# Designing a nanobody against a Bacillota nucleotidyltransferase domain protein

The target is a nucleotidyltransferase domain-containing protein from Bacillota.

Target sequence: MNDNMIQELLYGLNTIYGTVLLQVILYGSVARNTNTSESDIDIAVILDTINTKDYEEPLLDFIVDMNLKYDRVFSIIDIKVSDFIKWENTLPFFKNVKKDGVVLWKAA

Starting nanobody, numbered sequentially rather than by an antibody scheme: QVQLVESGGGLVQAGDSLRLSCAASGRTSSIELMAWFRQAPGKEREFVAAIIWDDGSTYYADSVRGRFTISKDNAKNTVNLRMNSLKSEDTAIYYCAAATEDLPPGSDDDDSNFYWGQGTQVTVSS

This is the structural model for those sequences.
Amino acid sequence: MNDNMIQELLYGLNTIYGTVLLQVILYGSVARNTNTSESDIDIAVILDTINTKDYEEPLLDFIVDMNLKYDRVFSIIDIKVSDFIKWENTLPFFKNVKKDGVVLWKAA
Amino acid sequence: QVQLVESGGGLVQAGDSLRLSCAASGRTSSIELMAWFRQAPGKEREFVAAIIWDDGSTYYADSVRGRFTISKDNAKNTVNLRMNSLKSEDTAIYYCAAATEDLPPGSDDDDSNFYWGQGTQVTVSS
Repeated sequence: MNDNMIQELLYGLNTIYGTVLLQVILYGSVARNTNTSESDIDIAVILDTINTKDYEEPLLDFIVDMNLKYDRVFSIIDIKVSDFIKWENTLPFFKNVKKDGVVLWKAA
Repeated sequence: QVQLVESGGGLVQAGDSLRLSCAASGRTSSIELMAWFRQAPGKEREFVAAIIWDDGSTYYADSVRGRFTISKDNAKNTVNLRMNSLKSEDTAIYYCAAATEDLPPGSDDDDSNFYWGQGTQVTVSS
């Protein structure tokens, strides 16, 4: 939500994923400006990889650390770019990210 | 055309586990993704979990991640939803859905993007 929180989020996600990180997208009530102070922070992470399992443990550890530091609930979901492109008009979750998402960061 | 039949719903207590199954028949070779949705009384239908058929990738709604597991059995064209640590807010009709090559994905209307099962009731009492 605030600038320090966003920069720490982006730094952590870039550290976890490195060169496979393509985009970080904020979605949900915070992205729509319909949130309350108790609303979850919903993040979609778009990856150029065929295997997300290598990142599962460091992502979970990062989420716990962020939740504790900011007293919030971060909901972070990593998505393979091939799945996101193929199913963007089919799965309600992907449609919502496409329609309402705010790109916080994008690889060059 | 694909037909979907759910089974495994019922009445359980909070903290219990339950396993839902969905069997697909008809033109099952056209299936590209299978999913579970649920609808509680007075609420809109919501996504629960999906599995991409060719590579087995799974996606979960935040409210169920860590508690529910979607899996598939290719030999039987069946998708399963194992639901652990059930809560009263998990009470809903659970629907199986299939996305196939022959359904056009141009609509915001989920009813036209998926084949749907009839649903199975899950009730979690405290």

Nothing here is measured in a lab: the structures are computed, and each effect is judged from the modelled interface.

## Ile52Arg

Ile52, in the nanobody's CDR2, rests against the target's Trp87. What happens when arginine takes its place?

The substitution is predicted to impair binding, so the starting design remains the current lead. The variant cannot be placed on the target with confidence. A long, charged side chain is probably a poor substitute for a compact, hydrophobic one beside the tryptophan ring.

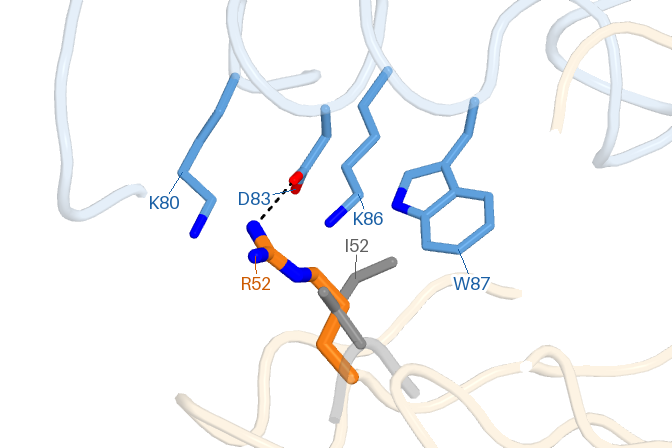
Ile52Arg near the target's Lys80, Asp83, Lys86 and Trp87, with the old side chain in gray, the new in orange and target residues in blue. Throughout, dashed lines are the polar contacts of just the one model drawn; only those that persist from model to model count as bonds in the text.

## Ser57Glu

Ser57, also in CDR2, hydrogen-bonds to the target's Lys80. How does glutamate fare next to that positive charge?

The predicted effect is neutral, and serine stays. Glu57 lies against Lys80 without forming a salt bridge and hydrogen-bonds to the target's Thr52, apparently trading one polar contact for another of similar worth.

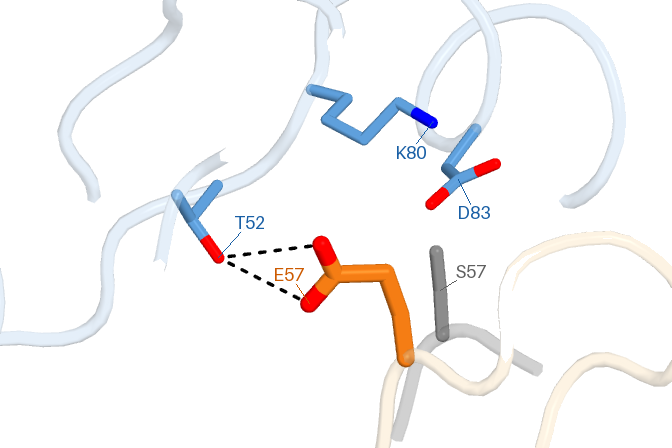
Ser57Glu with the target's Thr52, Lys80 and Asp83.

## Tyr59Met

Tyr59 in CDR2 touches the target's Ile79, Asp83 and Phe94 and hydrogen-bonds to Asp83. What does methionine do here?

It is predicted to impair binding and is dropped. No reliable arrangement of the complex emerges. Methionine is hydrophobic but has neither a broad ring nor a hydroxyl, and either loss could matter.

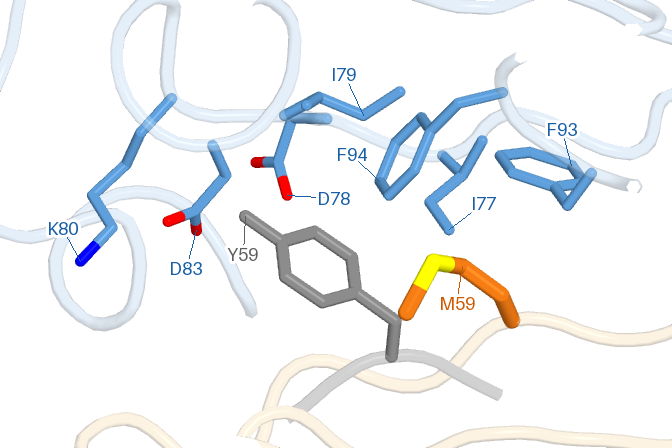
Tyr59Met with the target's Ile77 to Lys80, Asp83, Phe93 and Phe94.

## Ile52Tyr

Ile52 in CDR2 is still in contact with the target's Trp87. How does tyrosine compare as a neighbor for that ring?

The predicted effect is negative, and isoleucine is retained. The variant's position on the target is uncertain. Arginine and tyrosine differ in chemistry but are both larger than isoleucine, which suggests that space is limited.

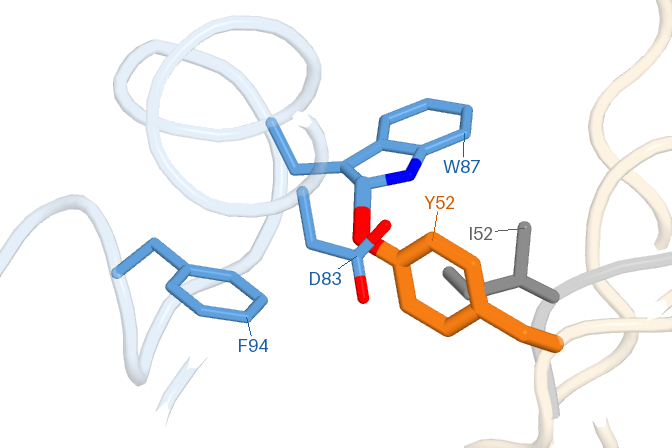
Ile52Tyr with the target's Asp83, Trp87 and Phe94.

## Leu33Phe

Leu33 in CDR1 sits against the target's Trp87 and Leu91. What follows from giving it a phenyl ring?

Leu33Phe is predicted to improve binding, and this variant becomes the current lead. Phe33 keeps the same partners and probably covers their hydrophobic surface more fully. The interface also shifts: the nanobody's Phe47 reaches the target's Pro92, while its Tyr59 leaves Ile79 for Ile77 and Phe93. The hydrogen bonds from Ser57 to Lys80 and from Tyr59 to Asp83 disappear, so neither seems essential.

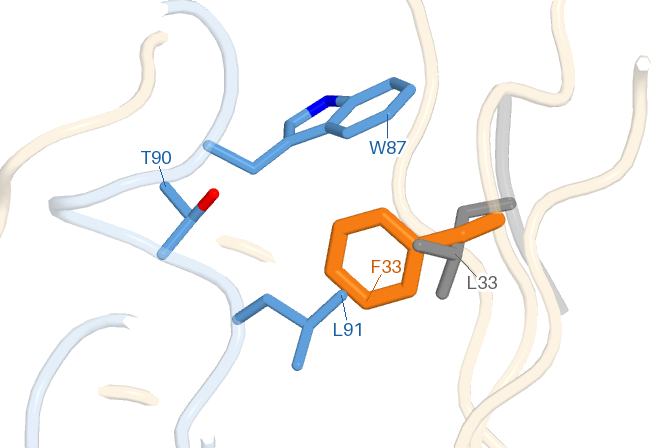
Leu33Phe with the target's Trp87, Thr90 and Leu91.

## Pro105Arg

Pro105 in CDR3 leans on the target's Thr90. What if this rigid residue becomes a flexible, positive arginine?

The predicted effect is strongly positive, and the current lead now carries Phe33 and Arg105. The arginine lies along the target's Lys86 and Trp87, and the nanobody's Glu32 gains a hydrogen bond to Trp87. Its longer reach, or the loop's release from proline, may outweigh the repulsion expected near Lys86.

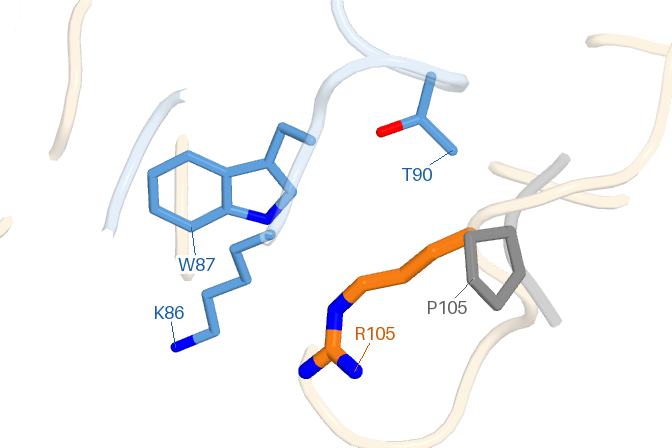
Pro105Arg with the target's Lys86, Trp87 and Thr90.

## Pro104Asp

The neighboring CDR3 residue, Pro104, only grazes the target's Thr90. What does aspartate bring?

It is predicted to impair binding, so proline stays. Asp104 finds no lasting partner on the target. So little contact is lost that the likelier explanation is that this proline helps shape the loop.

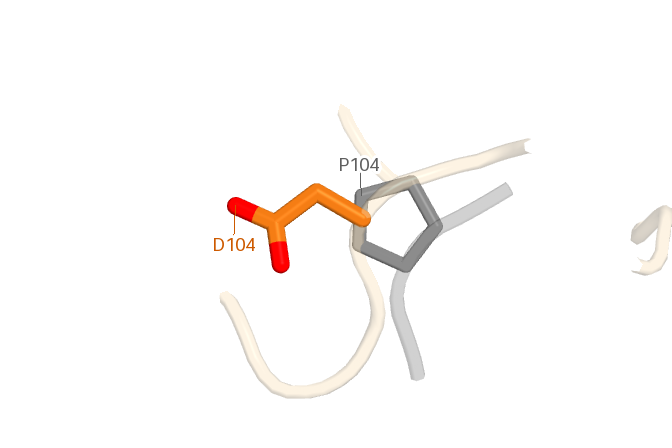
Pro104Asp, with no target residue close enough to be drawn.

## Ser57Lys

In the current lead, Ser57 of CDR2 has no consistent contact with the target. How does lysine behave there?

This variant is predicted to improve binding, and Lys57 joins Phe33 and Arg105 in the current lead. It forms a salt bridge with the target's Asp78 and hydrogen-bonds to that residue's backbone. Length and positive charge together plausibly turn an idle position into an anchor.

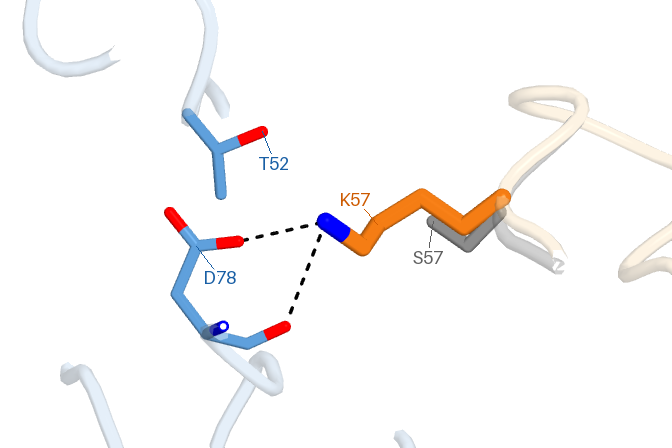
Ser57Lys with the target's Thr52 and Asp78.

## Phe114Asn

Phe114 in CDR3 just brushes the target's Thr90. What happens with a small, polar asparagine instead?

The predicted effect is strongly negative, and phenylalanine is kept. Asn114 makes no sustained target contact. Elsewhere, the nanobody's Asn113 loses Thr90, Arg105 leaves Trp87, and Glu32 trades its hydrogen bond to Trp87 for a salt bridge with Lys86. These shifts do not clearly explain so large an effect, but the ring may support CDR3 from within.

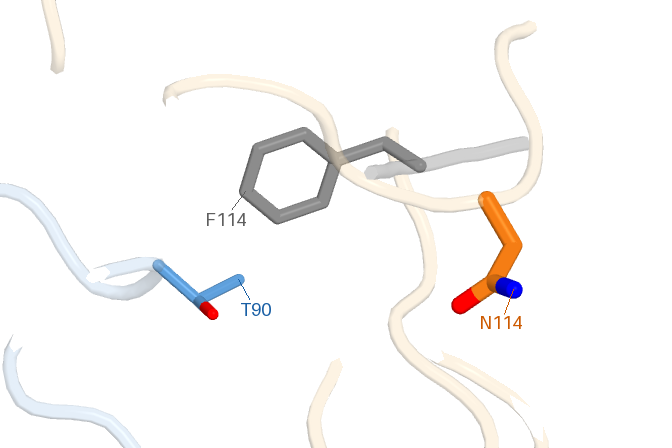
Phe114Asn with the target's Thr90.

## Gly106Ala

Gly106 in CDR3 skims the target's Asn89 and Thr90. Does adding a methyl group matter?

Predicted binding is essentially unchanged, and glycine stays. Ala106 touches the same residues just as lightly. The nanobody's Arg105 moves from Trp87 to Thr90 and its Glu32 pairs with Lys86, suggesting that this region has several comparable arrangements.

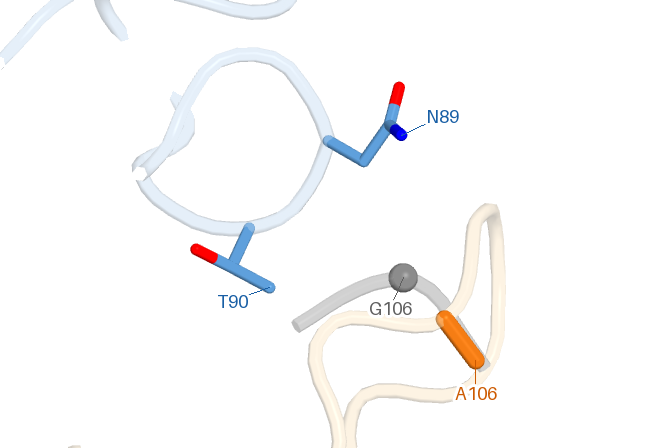
Gly106Ala with the target's Asn89 and Thr90.

## Lys57Tyr

Lys57 in CDR2 holds the target's Asp78 by both side chain and backbone. What does tyrosine make of this position?

It is predicted to impair binding severely and is set aside. Tyr57 rests on the target's Thr52 and hydrogen-bonds to it, but the Asp78 contacts are gone, as is the salt bridge from the nanobody's Arg65 to the target's Asp40. A neutral ring seems unable to replace the charge pairing.

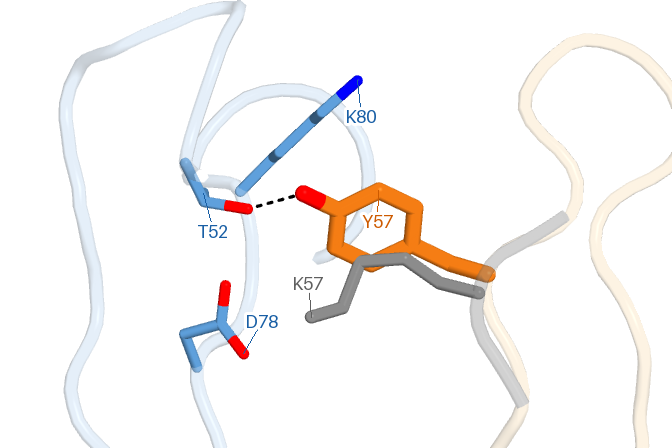
Lys57Tyr with the target's Thr52, Asp78 and Lys80.

## Asn113Lys

Asn113 in CDR3 lies against the target's Thr90. What changes with a lysine?

The predicted effect is neutral, so the current lead stands. Lys113 keeps the Thr90 contact and hydrogen-bonds to the backbone of the target's Asn89, but it also approaches the target's Lys95. Repulsion may cancel the gain, or the position may simply matter little.

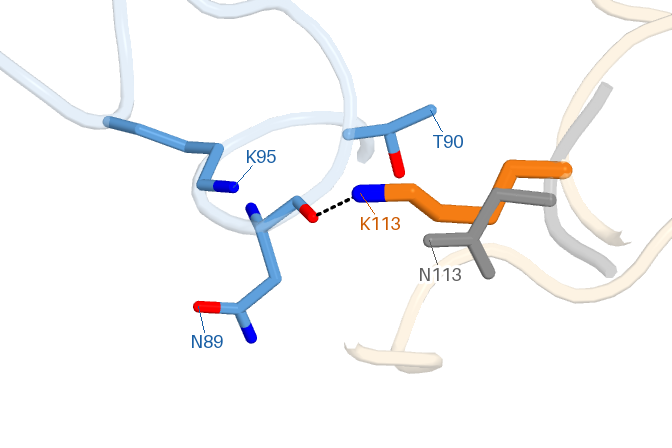
Asn113Lys with the target's Asn89, Thr90 and Lys95.

## Ala50Tyr

Ala50 in CDR2 meets the target's Leu91. How does a tyrosine ring fare against this hydrophobic partner?

The predicted effect is strongly negative, and alanine remains. The modelling yields no dependable placement for the variant. A methyl group may be about all that fits here, with a ring holding the surfaces apart.

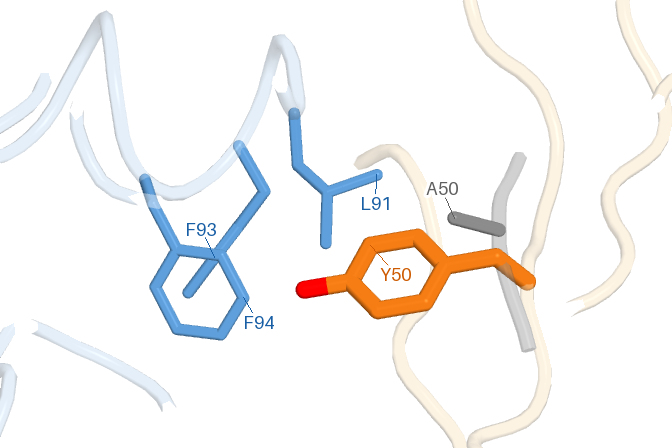
Ala50Tyr with the target's Leu91, Phe93 and Phe94.

## Gly106Val

Gly106 in CDR3 makes only glancing contact with the target's Asn89 and Thr90. What about a branched valine?

The variant is predicted to bind about as well as the current lead, which is retained. Val106 stays at the margin of both residues, although the nanobody's Ser107 now touches Asn89. The added bulk probably finds no pocket to fill.

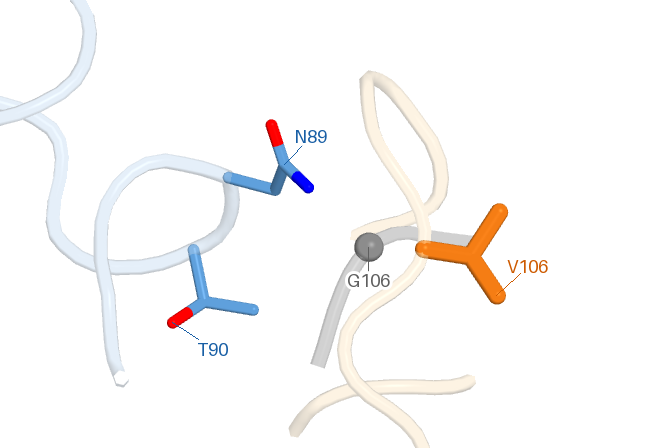
Gly106Val with the target's Asn89 and Thr90.

## Gly106Gln

The target residues that Gly106 skims, Asn89 and Thr90, are both polar. How does glutamine do beside them?

The predicted effect is neutral, and glycine is kept. Gln106 makes the same faint contacts and forms no hydrogen bond to the target. With alanine, valine and glutamine all tolerated, this CDR3 position probably faces mostly solvent.

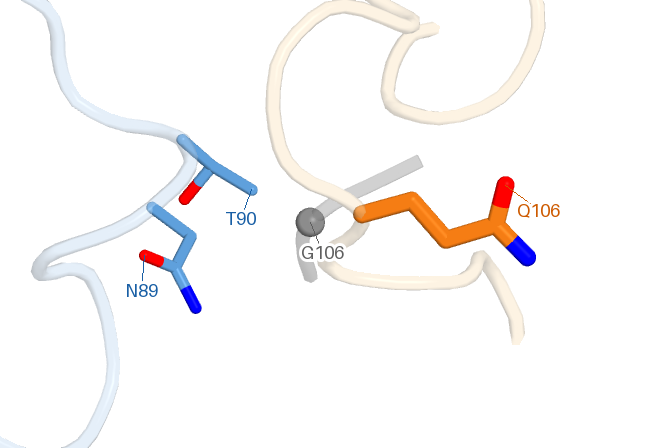
Gly106Gln with the target's Asn89 and Thr90.

## Lys57Thr

Lys57 in CDR2 still pairs with the target's Asp78. What is the effect of a short, polar threonine?

It is predicted to impair binding sharply, so lysine stays. Thr57 touches and hydrogen-bonds to the target's Lys80 instead, while the nanobody's Tyr59 loses Ile77 and Phe93. Of the residues tried at position 57, only lysine engages Asp78, which likely explains its advantage.

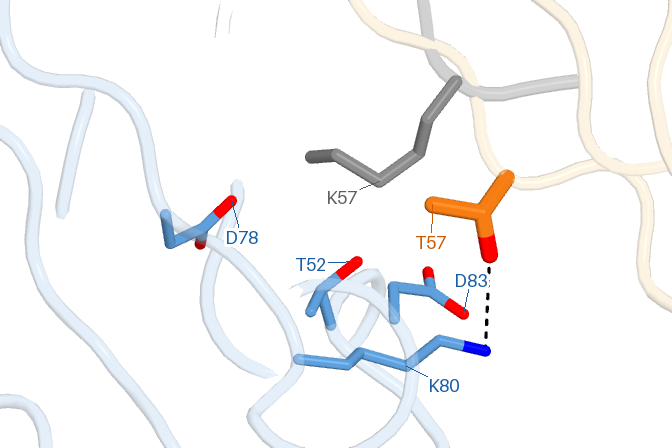
Lys57Thr with the target's Thr52, Asp78, Lys80 and Asp83.

## Ala50Met

Ala50 in CDR2 touches the target's Leu91 with its methyl group. What happens with a flexible, hydrophobic methionine?

The predicted effect is strongly negative, and the substitution is not kept. Met50 still contacts Leu91, but the nanobody's Glu32 loses its hydrogen bond to Trp87 and its Arg65 loses the salt bridge to Asp40. As with tyrosine, extra volume probably disturbs how the nanobody sits.

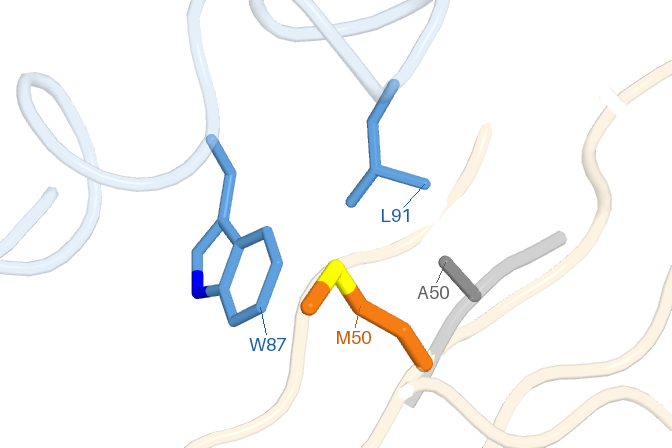
Ala50Met with the target's Trp87 and Leu91.

## Asn113Ala

Asn113 in CDR3 rests on the target's Thr90. What comes of trimming it to alanine?

Predicted binding hardly changes, and asparagine stays. Ala113 keeps only a faint contact with Thr90, which the nanobody's Arg105 now touches instead of Trp87. Since both lysine and alanine are tolerated, this side chain seems to contribute little.

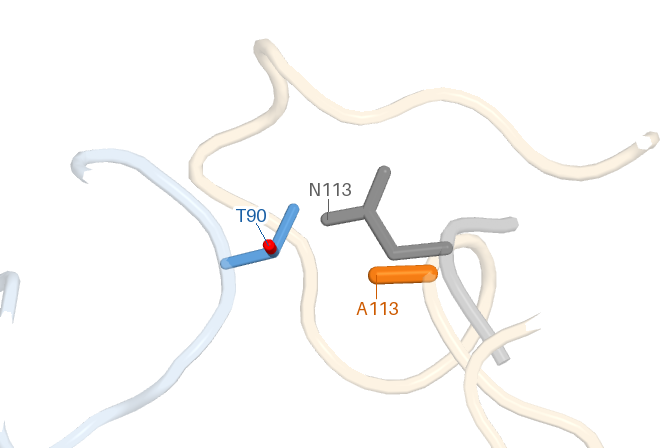
Asn113Ala with the target's Thr90.

## What this target wants from a binder

The best design is Leu33Phe + Ser57Lys + Pro105Arg. It has a confidently modelled interface and is predicted to bind far better than the starting nanobody.

Final sequence: QVQLVESGGGLVQAGDSLRLSCAASGRTSSIEFMAWFRQAPGKEREFVAAIIWDDGKTYYADSVRGRFTISKDNAKNTVNLRMNSLKSEDTAIYYCAAATEDLPRGSDDDDSNFYWGQGTQVTVSS

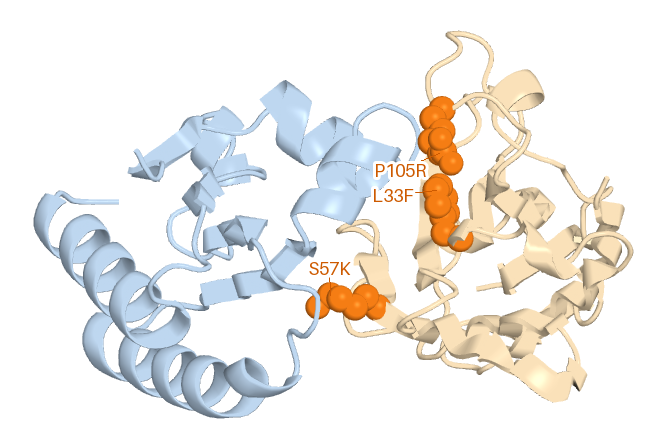
The whole final complex, with the target in pale blue, the nanobody in pale orange and the side chains that differ from the start as orange spheres.

The predictions favor close hydrophobic coverage of the target's Trp87 and Leu91 through Phe94. On the nanobody, that means phenylalanine at 33, a compact isoleucine at 52, a small alanine at 50 and tyrosine at 59, with the framework's Phe37 and Phe47 against the target's Pro92.

Around this patch, they favor lysine at nanobody position 57 to reach the target's Asp78, and arginine at 105 beside the target's Lys86, Trp87 and Thr90. In the final model, the nanobody's Asp55 also pairs with Lys80, and its Arg65 with Asp40 and Asp42.

The predictions argue against enlarging nanobody positions 50 and 52, removing the ring at 59 or giving up the charge at 57. They also favor keeping Pro104 and Phe114, which may shape CDR3 despite scarcely meeting the target. Positions 106 and 113 tolerate every substitution tried, with no predicted gain.